Swapping side chains on a minibinder for a COQ10 START domain protein

Our target was the coenzyme Q-binding protein COQ10 START domain-containing protein from Magnetovibrio, or possibly one domain of it: MASYSETRRLEGLSAEQMFDLVLDVAKYPEFLPWCVATRVKSRSETEMVADMAVGFKMLREKYTSHVHWDRPHHIHIKDAGGPFKFLETDWLFRDTEGGCEIDFRIDFEFRSALLESVMGRIFTEAAHKMMAAFVTRAKDIYLI

The starting design was an 80-residue minibinder: DEPEDVELLYKFFALLVKDLDPEDKKLFYKFFYAVVTGDPDYKKYYKELRRKLPEAGKSILFFLVLISMIDPEFSEFFRQ

The site combined a largely hydrophobic helical stretch, from target L114 to M130, with strands and loops carrying W34, V54 through Y63, and G81 through F84. Binder helix 4 made most of the contacts, supported by helices 1, 3 and 5. Nothing here was measured; every structure and outcome was computed. Each design was built on the best so far, which I'll call the baseline. Swaps always refer to the binder.

We began with L15V and I70V. In helix 1, L15 touched target L114 and V118; in helix 4, I70 lay against target I122, E125, A126 and K129. Computed binding went up, and both swaps stayed. V15 traded V118 for target L115, while V70 let go of K129. Smaller branched side chains may have suited this helical surface, though neither swap was tested alone.

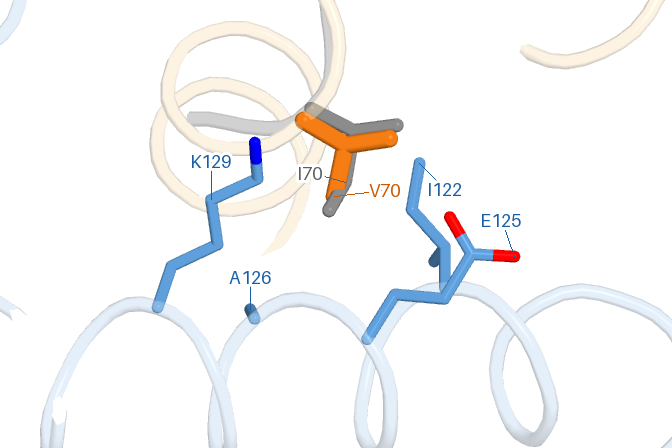
I70V beside target I122, E125, A126 and K129, with the old side chain gray, the new one orange and the target's residues blue. These views use one predicted model apiece and draw its polar contacts as dashes; a bond that most other predictions lack is treated as absent in the text.

Next came S75E and R79D in helix 5, where S75 made a backbone hydrogen bond with target K57 and R79 only grazed that lysine. This design was predicted to bind more tightly and became the baseline. E75 rested on target F56 and K57 and bonded to the K57 backbone, and D79 formed a salt bridge with K57. Negative charge beside a lysine was a plausible explanation.

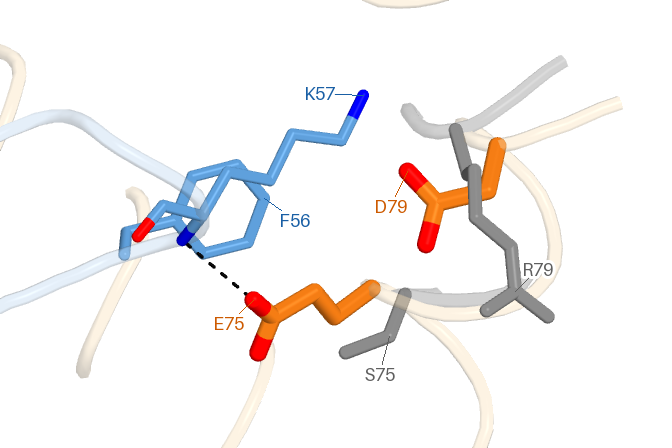
S75E and R79D with target F56 and K57.

The third design paired R50K with M69I. R50, in helix 3, had a salt bridge to target E61; M69, in helix 4, touched target W34, A126 and M130. The pair ranked higher and was carried forward. K50 kept the bridge and also leaned on E61, while I69 added target K129 to the methionine's partners. Either might have improved the fit while preserving the original chemistry.

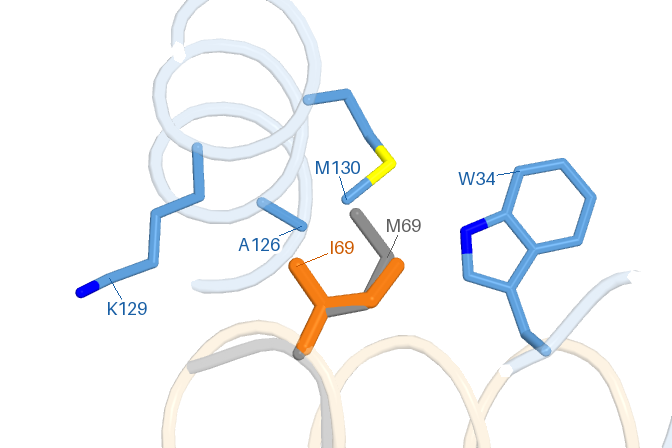
M69I among target W34, A126, K129 and M130.

Then came L8A and V65I. L8, in helix 1, covered target V118 and I122, and V65, in helix 4, touched target W34. The result was expected to be a weaker binder, so the baseline stood. I65 reached target V54 and G55 as well, but A8 had no lasting contact. Losing the leucine's hydrophobic cover was the likelier cost.

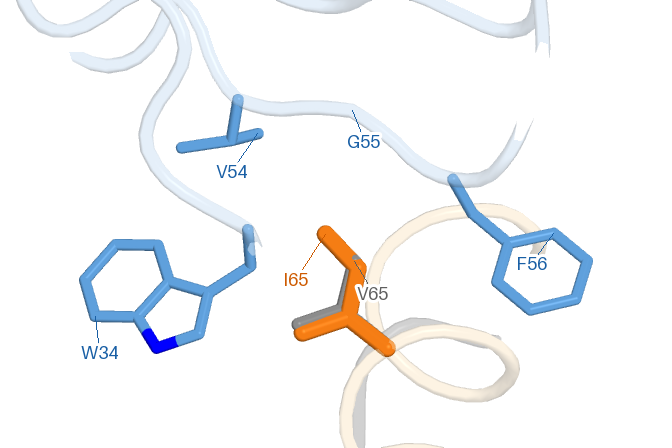
V65I near target W34, V54, G55 and F56.

V65I appeared again, now with E76S. V65 sat against target W34, while E76, in helix 5, had no regular partner. Computed binding was essentially unchanged, and neither swap was kept. I65 again added target V54 and G55, apparently to no benefit, which pointed to L8A as the trouble in the previous design.

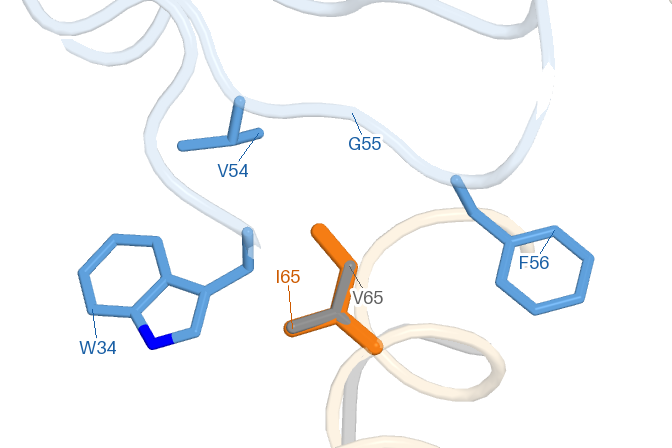
V65I with target W34 and V54 through F56.

The sixth design carried K11A and L66A. K11, in helix 1, rested on target V118, and L66, in helix 4, on target F123. Computed binding went down sharply, and both were discarded. A11 only brushed V118; A66 left F123 and just skimmed target I122 and A126. Thinner packing along the helical stretch probably mattered, but this comparison could not divide the blame.

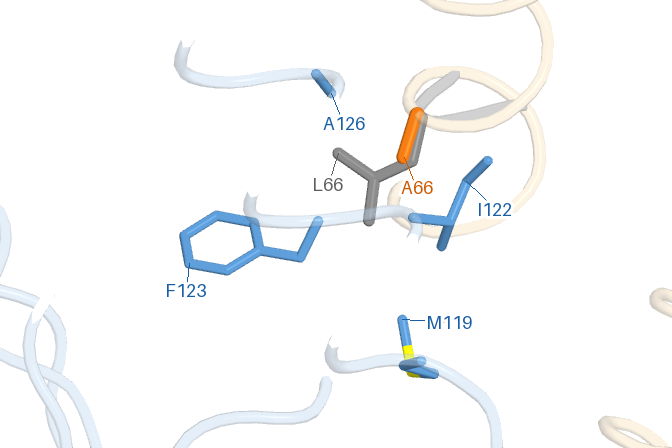
L66A beside target M119, I122, F123 and A126.

S59T and L61V followed, both in helix 4. S59 bonded to the backbone of target G82 and touched P83, while L61 spanned target F56, L59, R60 and E61. This design ranked lower and was dropped. T59 preserved the serine's contacts, whereas V61 reached only target V54 and E61. Shorter reach might have contributed, at least in this pairing on this baseline.

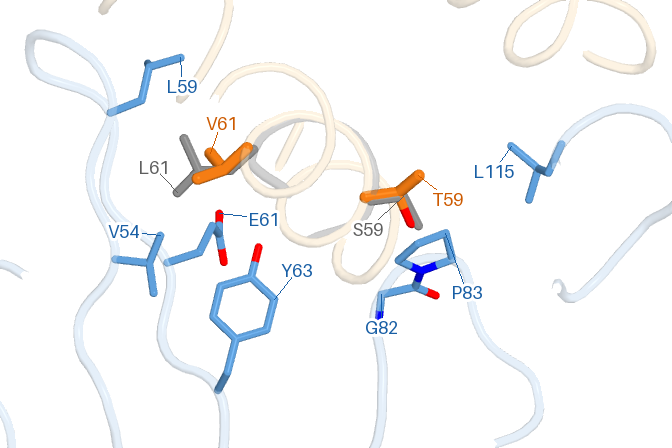
L61V and S59T with target V54, L59, E61, G82 and P83.

Next were L61Y and F62L. L61 lay along that same target segment, and its neighbor F62 touched target Y63, P83, F84 and F123, with a backbone hydrogen bond to Y63. The design was predicted to bind far more weakly and was set aside. Y61 made extensive contacts and hydrogen bonds to the target backbone, yet L62 retained only P83 and F84. Perhaps the lost ring had been needed among the target's aromatics, or perhaps tyrosine was too bulky at 61.

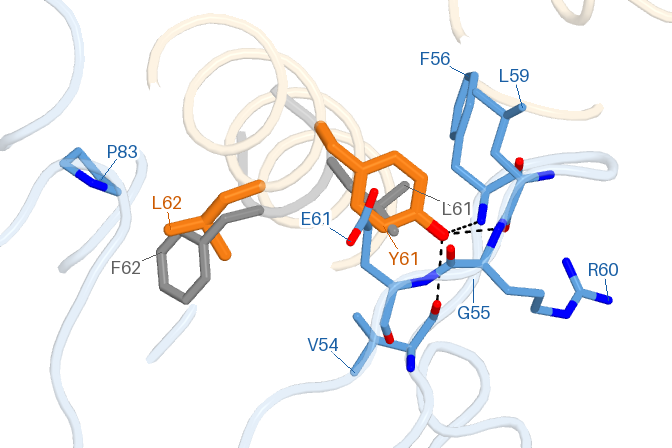
L61Y and F62L near target V54, F56, L59, E61 and P83.

The ninth design introduced V70F and D79Y. V70 nestled against target I122, E125 and A126, and D79 held the salt bridge to target K57. Together the swaps were expected to hurt badly, and the baseline remained. F70 touched only E125, and Y79 hardly met K57. A ring too large for its spot and a missing charge were both reasonable suspects.

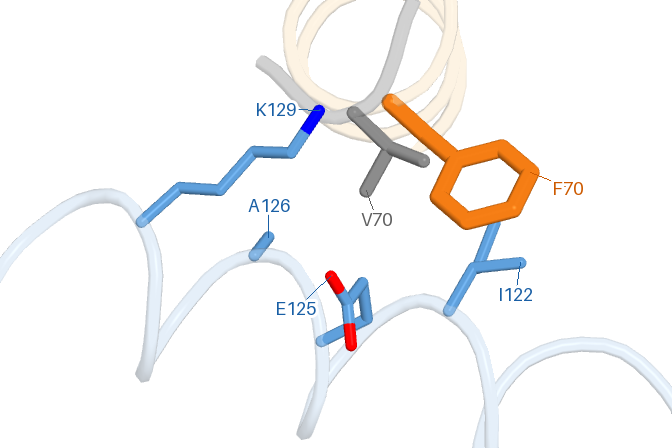
V70F beside target I122, E125, A126 and K129.

Then came V35L in helix 2 and F78L in helix 5. V35 had no consistent target contact, and F78 only skimmed target K57. This was expected to be a stronger binder, and it became the baseline. L35 now reached K57, and L78 settled on target F56, suggesting that the leucines enclosed this segment better. Elsewhere, binder K50 and E55 gained hydrogen bonds to the target backbone, while binder K11 came off target V118.

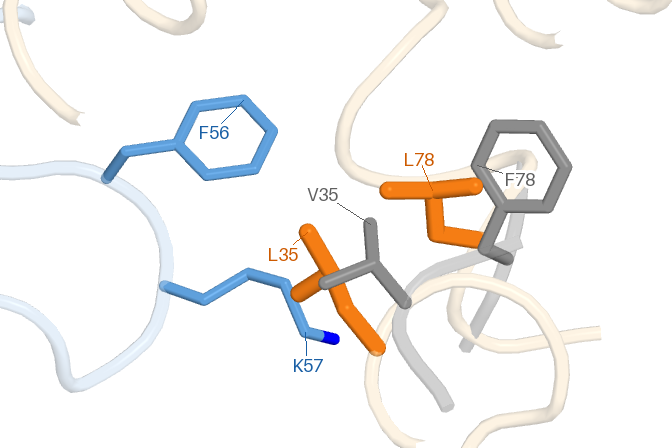
F78L and V35L around target F56 and K57.

Y42R and E55N were next. Y42, in helix 3, touched target K57 and L59 and bonded to the M58 backbone; E55, in helix 4, bonded to the backbone of target G82. The design ranked about level and was not adopted. R42 lost the tyrosine's contacts and put positive charge near K57, while N55 kept its bond and packed against G82. A new salt bridge from binder K58 to target E61 may have helped offset the loss.

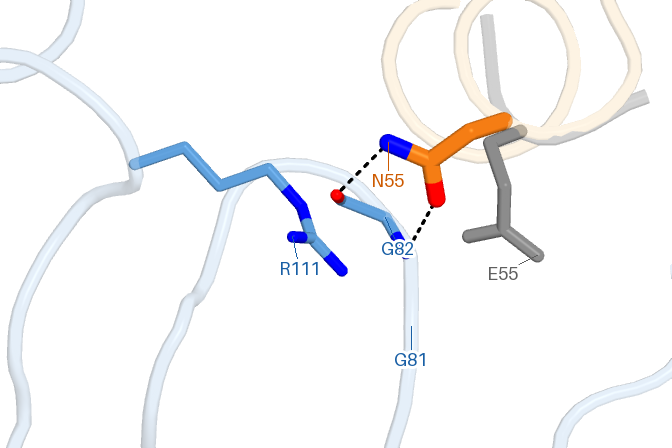
E55N near target G81, G82 and R111.

The twelfth design combined K43V with L61V. K43, in helix 3, lay on target M58, and L61 now covered target V54, F56, L59, R60 and E61. Computed binding held steady, as did the baseline. V43 still touched M58, so that contact seemed not to need a charge. V61 kept only L59 and E61, which suggested that reduced reach alone did not explain its earlier showing.

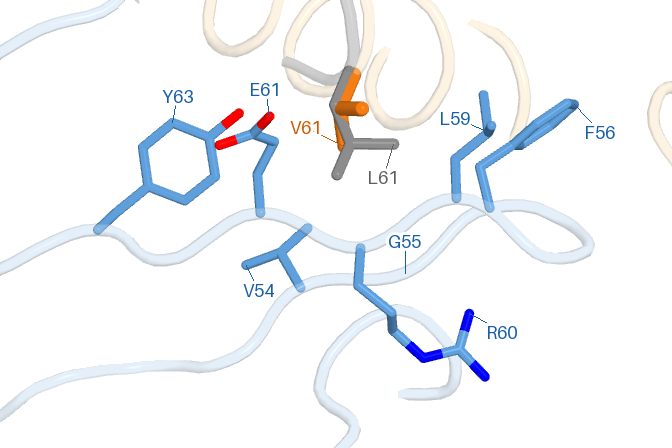
L61V with target V54, F56, L59, R60 and E61.

L20K then accompanied L66A. L20, in a loop, had no persistent target partner, and L66 touched target F123. Predicted binding hardly moved, and neither swap was retained. K20 stayed clear of the target, and A66 again gave up F123. That cast suspicion on K11A in the sixth design, although the baseline had since changed and the two alanines might have been costly only together.

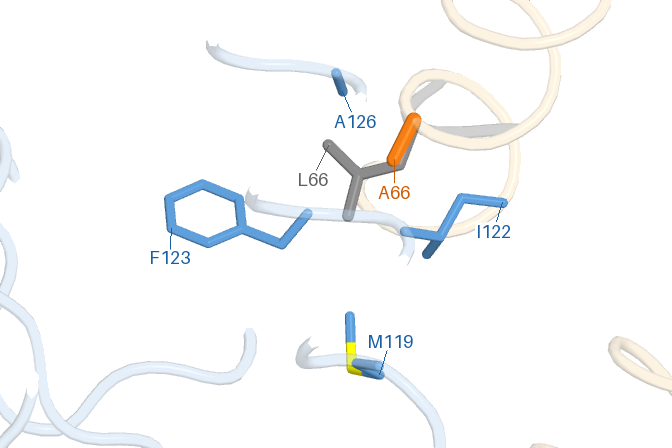
L66A among target M119, I122, F123 and A126.

Another design joined L61V to F63G. L61 had its broad contact between target V54 and E61, and F63 touched target M119 and I122. The pair was expected neither to help nor to hurt, and was left behind. V61 held target V54, L59 and E61, while G63 scarcely reached M119. Binder L8 picked up both M119 and I122, possibly standing in for the ring.

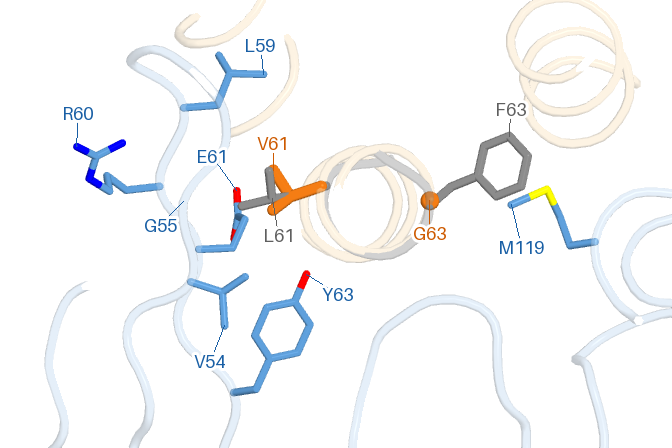
L61V and F63G near target V54, L59, E61 and M119.

V65I and L66A came together next, at positions touching target W34 and F123, respectively. The ranking was much the same, so the baseline stayed. I65 once more added target V54 and G55, and A66 only grazed target I122 and A126. Both positions seemed tolerant of these size changes on this baseline.

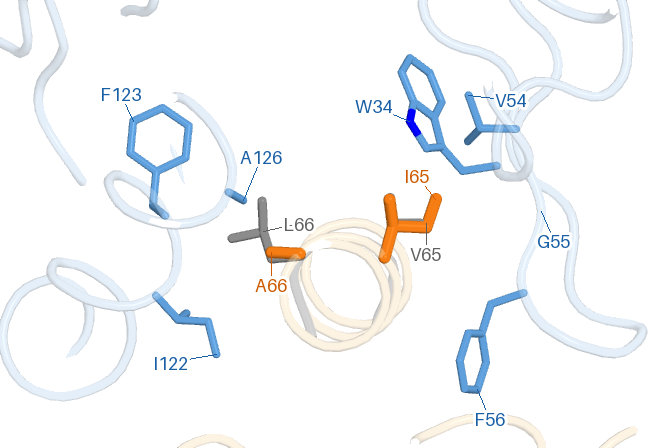
V65I and L66A with target W34, V54, G55, I122, F123 and A126.

The sixteenth design made G57A and S59T in helix 4. G57 was just within reach of target E61, and S59 touched target G82 and P83, bonding to the G82 backbone. Computed binding stayed about where it was, and the swaps were not kept. A57 remained marginal, and T59 held only P83. Evidently that hydrogen bond was dispensable here. The contacts never settled why S59T and L61V had ranked lower together.

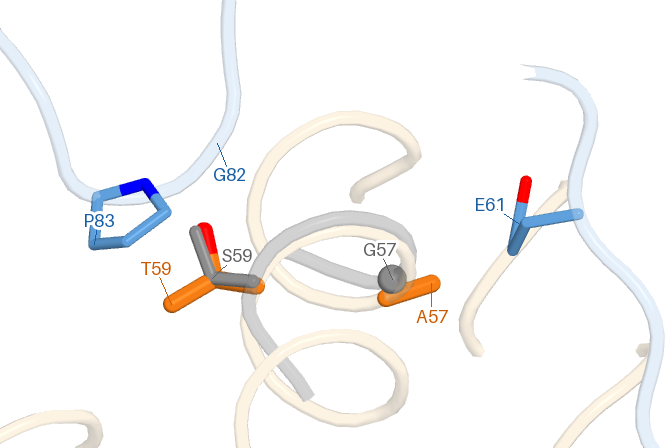
S59T and G57A beside target E61, G82 and P83.

L53H and L66F followed. L53, in a loop, made no stable target contact, while L66 met target F123. The design was predicted to bind about as tightly as the baseline, which remained in place. H53 found no partner, and F66 spread across target F84, M119, F123 and A126. There appeared to be room for a ring, but no clear reward.

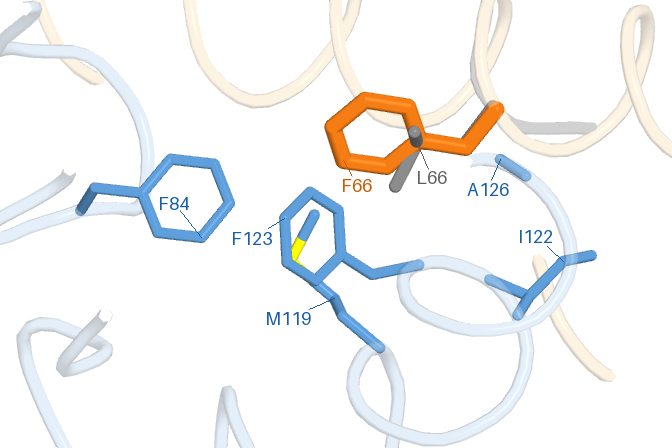
L66F among target F84, M119, F123 and A126.

Then came G57H and S59L, replacing the glycine near target E61 and the serine bonded to target G82. Computed binding went down, and the pair was rejected. H57 packed against E61 and hydrogen-bonded to it; binder L59 touched target G82 and P83 without the serine's bond. Since threonine had also lost that bond without evident cost, bulk seemed the better explanation. Histidine may have crowded binder K50, which lost its packing on E61 and its bond to target R60.

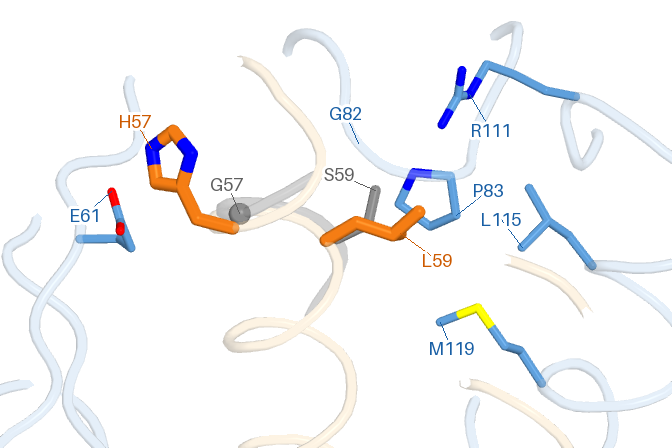
S59L and G57H near target E61, G82 and P83.

The best design overall was therefore the tenth, carrying L15V, V35L, R50K, M69I, I70V, S75E, F78L and R79D. It ranked far higher than the start, and its interface was predicted with confidence.

Its sequence was: DEPEDVELLYKFFAVLVKDLDPEDKKLFYKFFYALVTGDPDYKKYYKELKRKLPEAGKSILFFLVLISIVDPEFEEFLDQ

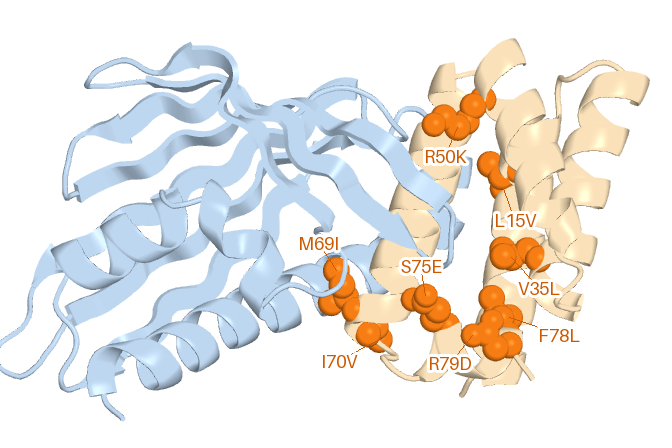
The whole final complex, with the target pale blue, the binder pale orange and side chains that differ from the start as orange spheres.

So what did this target want? The predictions favored a hydrophobic face on binder helix 4: leucine at 61 along the target's strands, phenylalanine at 62 among its aromatics, and branched aliphatic residues at 65, 69 and 70 toward target W34 and the helical stretch. Around that core, they favored binder L8 and V15 on the helical surface, leucines at 35 and 78 around target F56 and K57, acids at 75 and 79 beside K57, and lysine at 50 facing target E61. Binder positions 43, 63 and 66 were more forgiving on the final baseline.

With the caution that every swap had a partner, the predictions argued against alanine at binder position 8, alanines at 11 and 66 together, tyrosine at 61 with leucine at 62, threonine at 59 with valine at 61, rings at 70 and 79, and bulky residues at 57 and 59. Extra contacts alone often brought no computed gain; the favored designs matched size and charge to the site.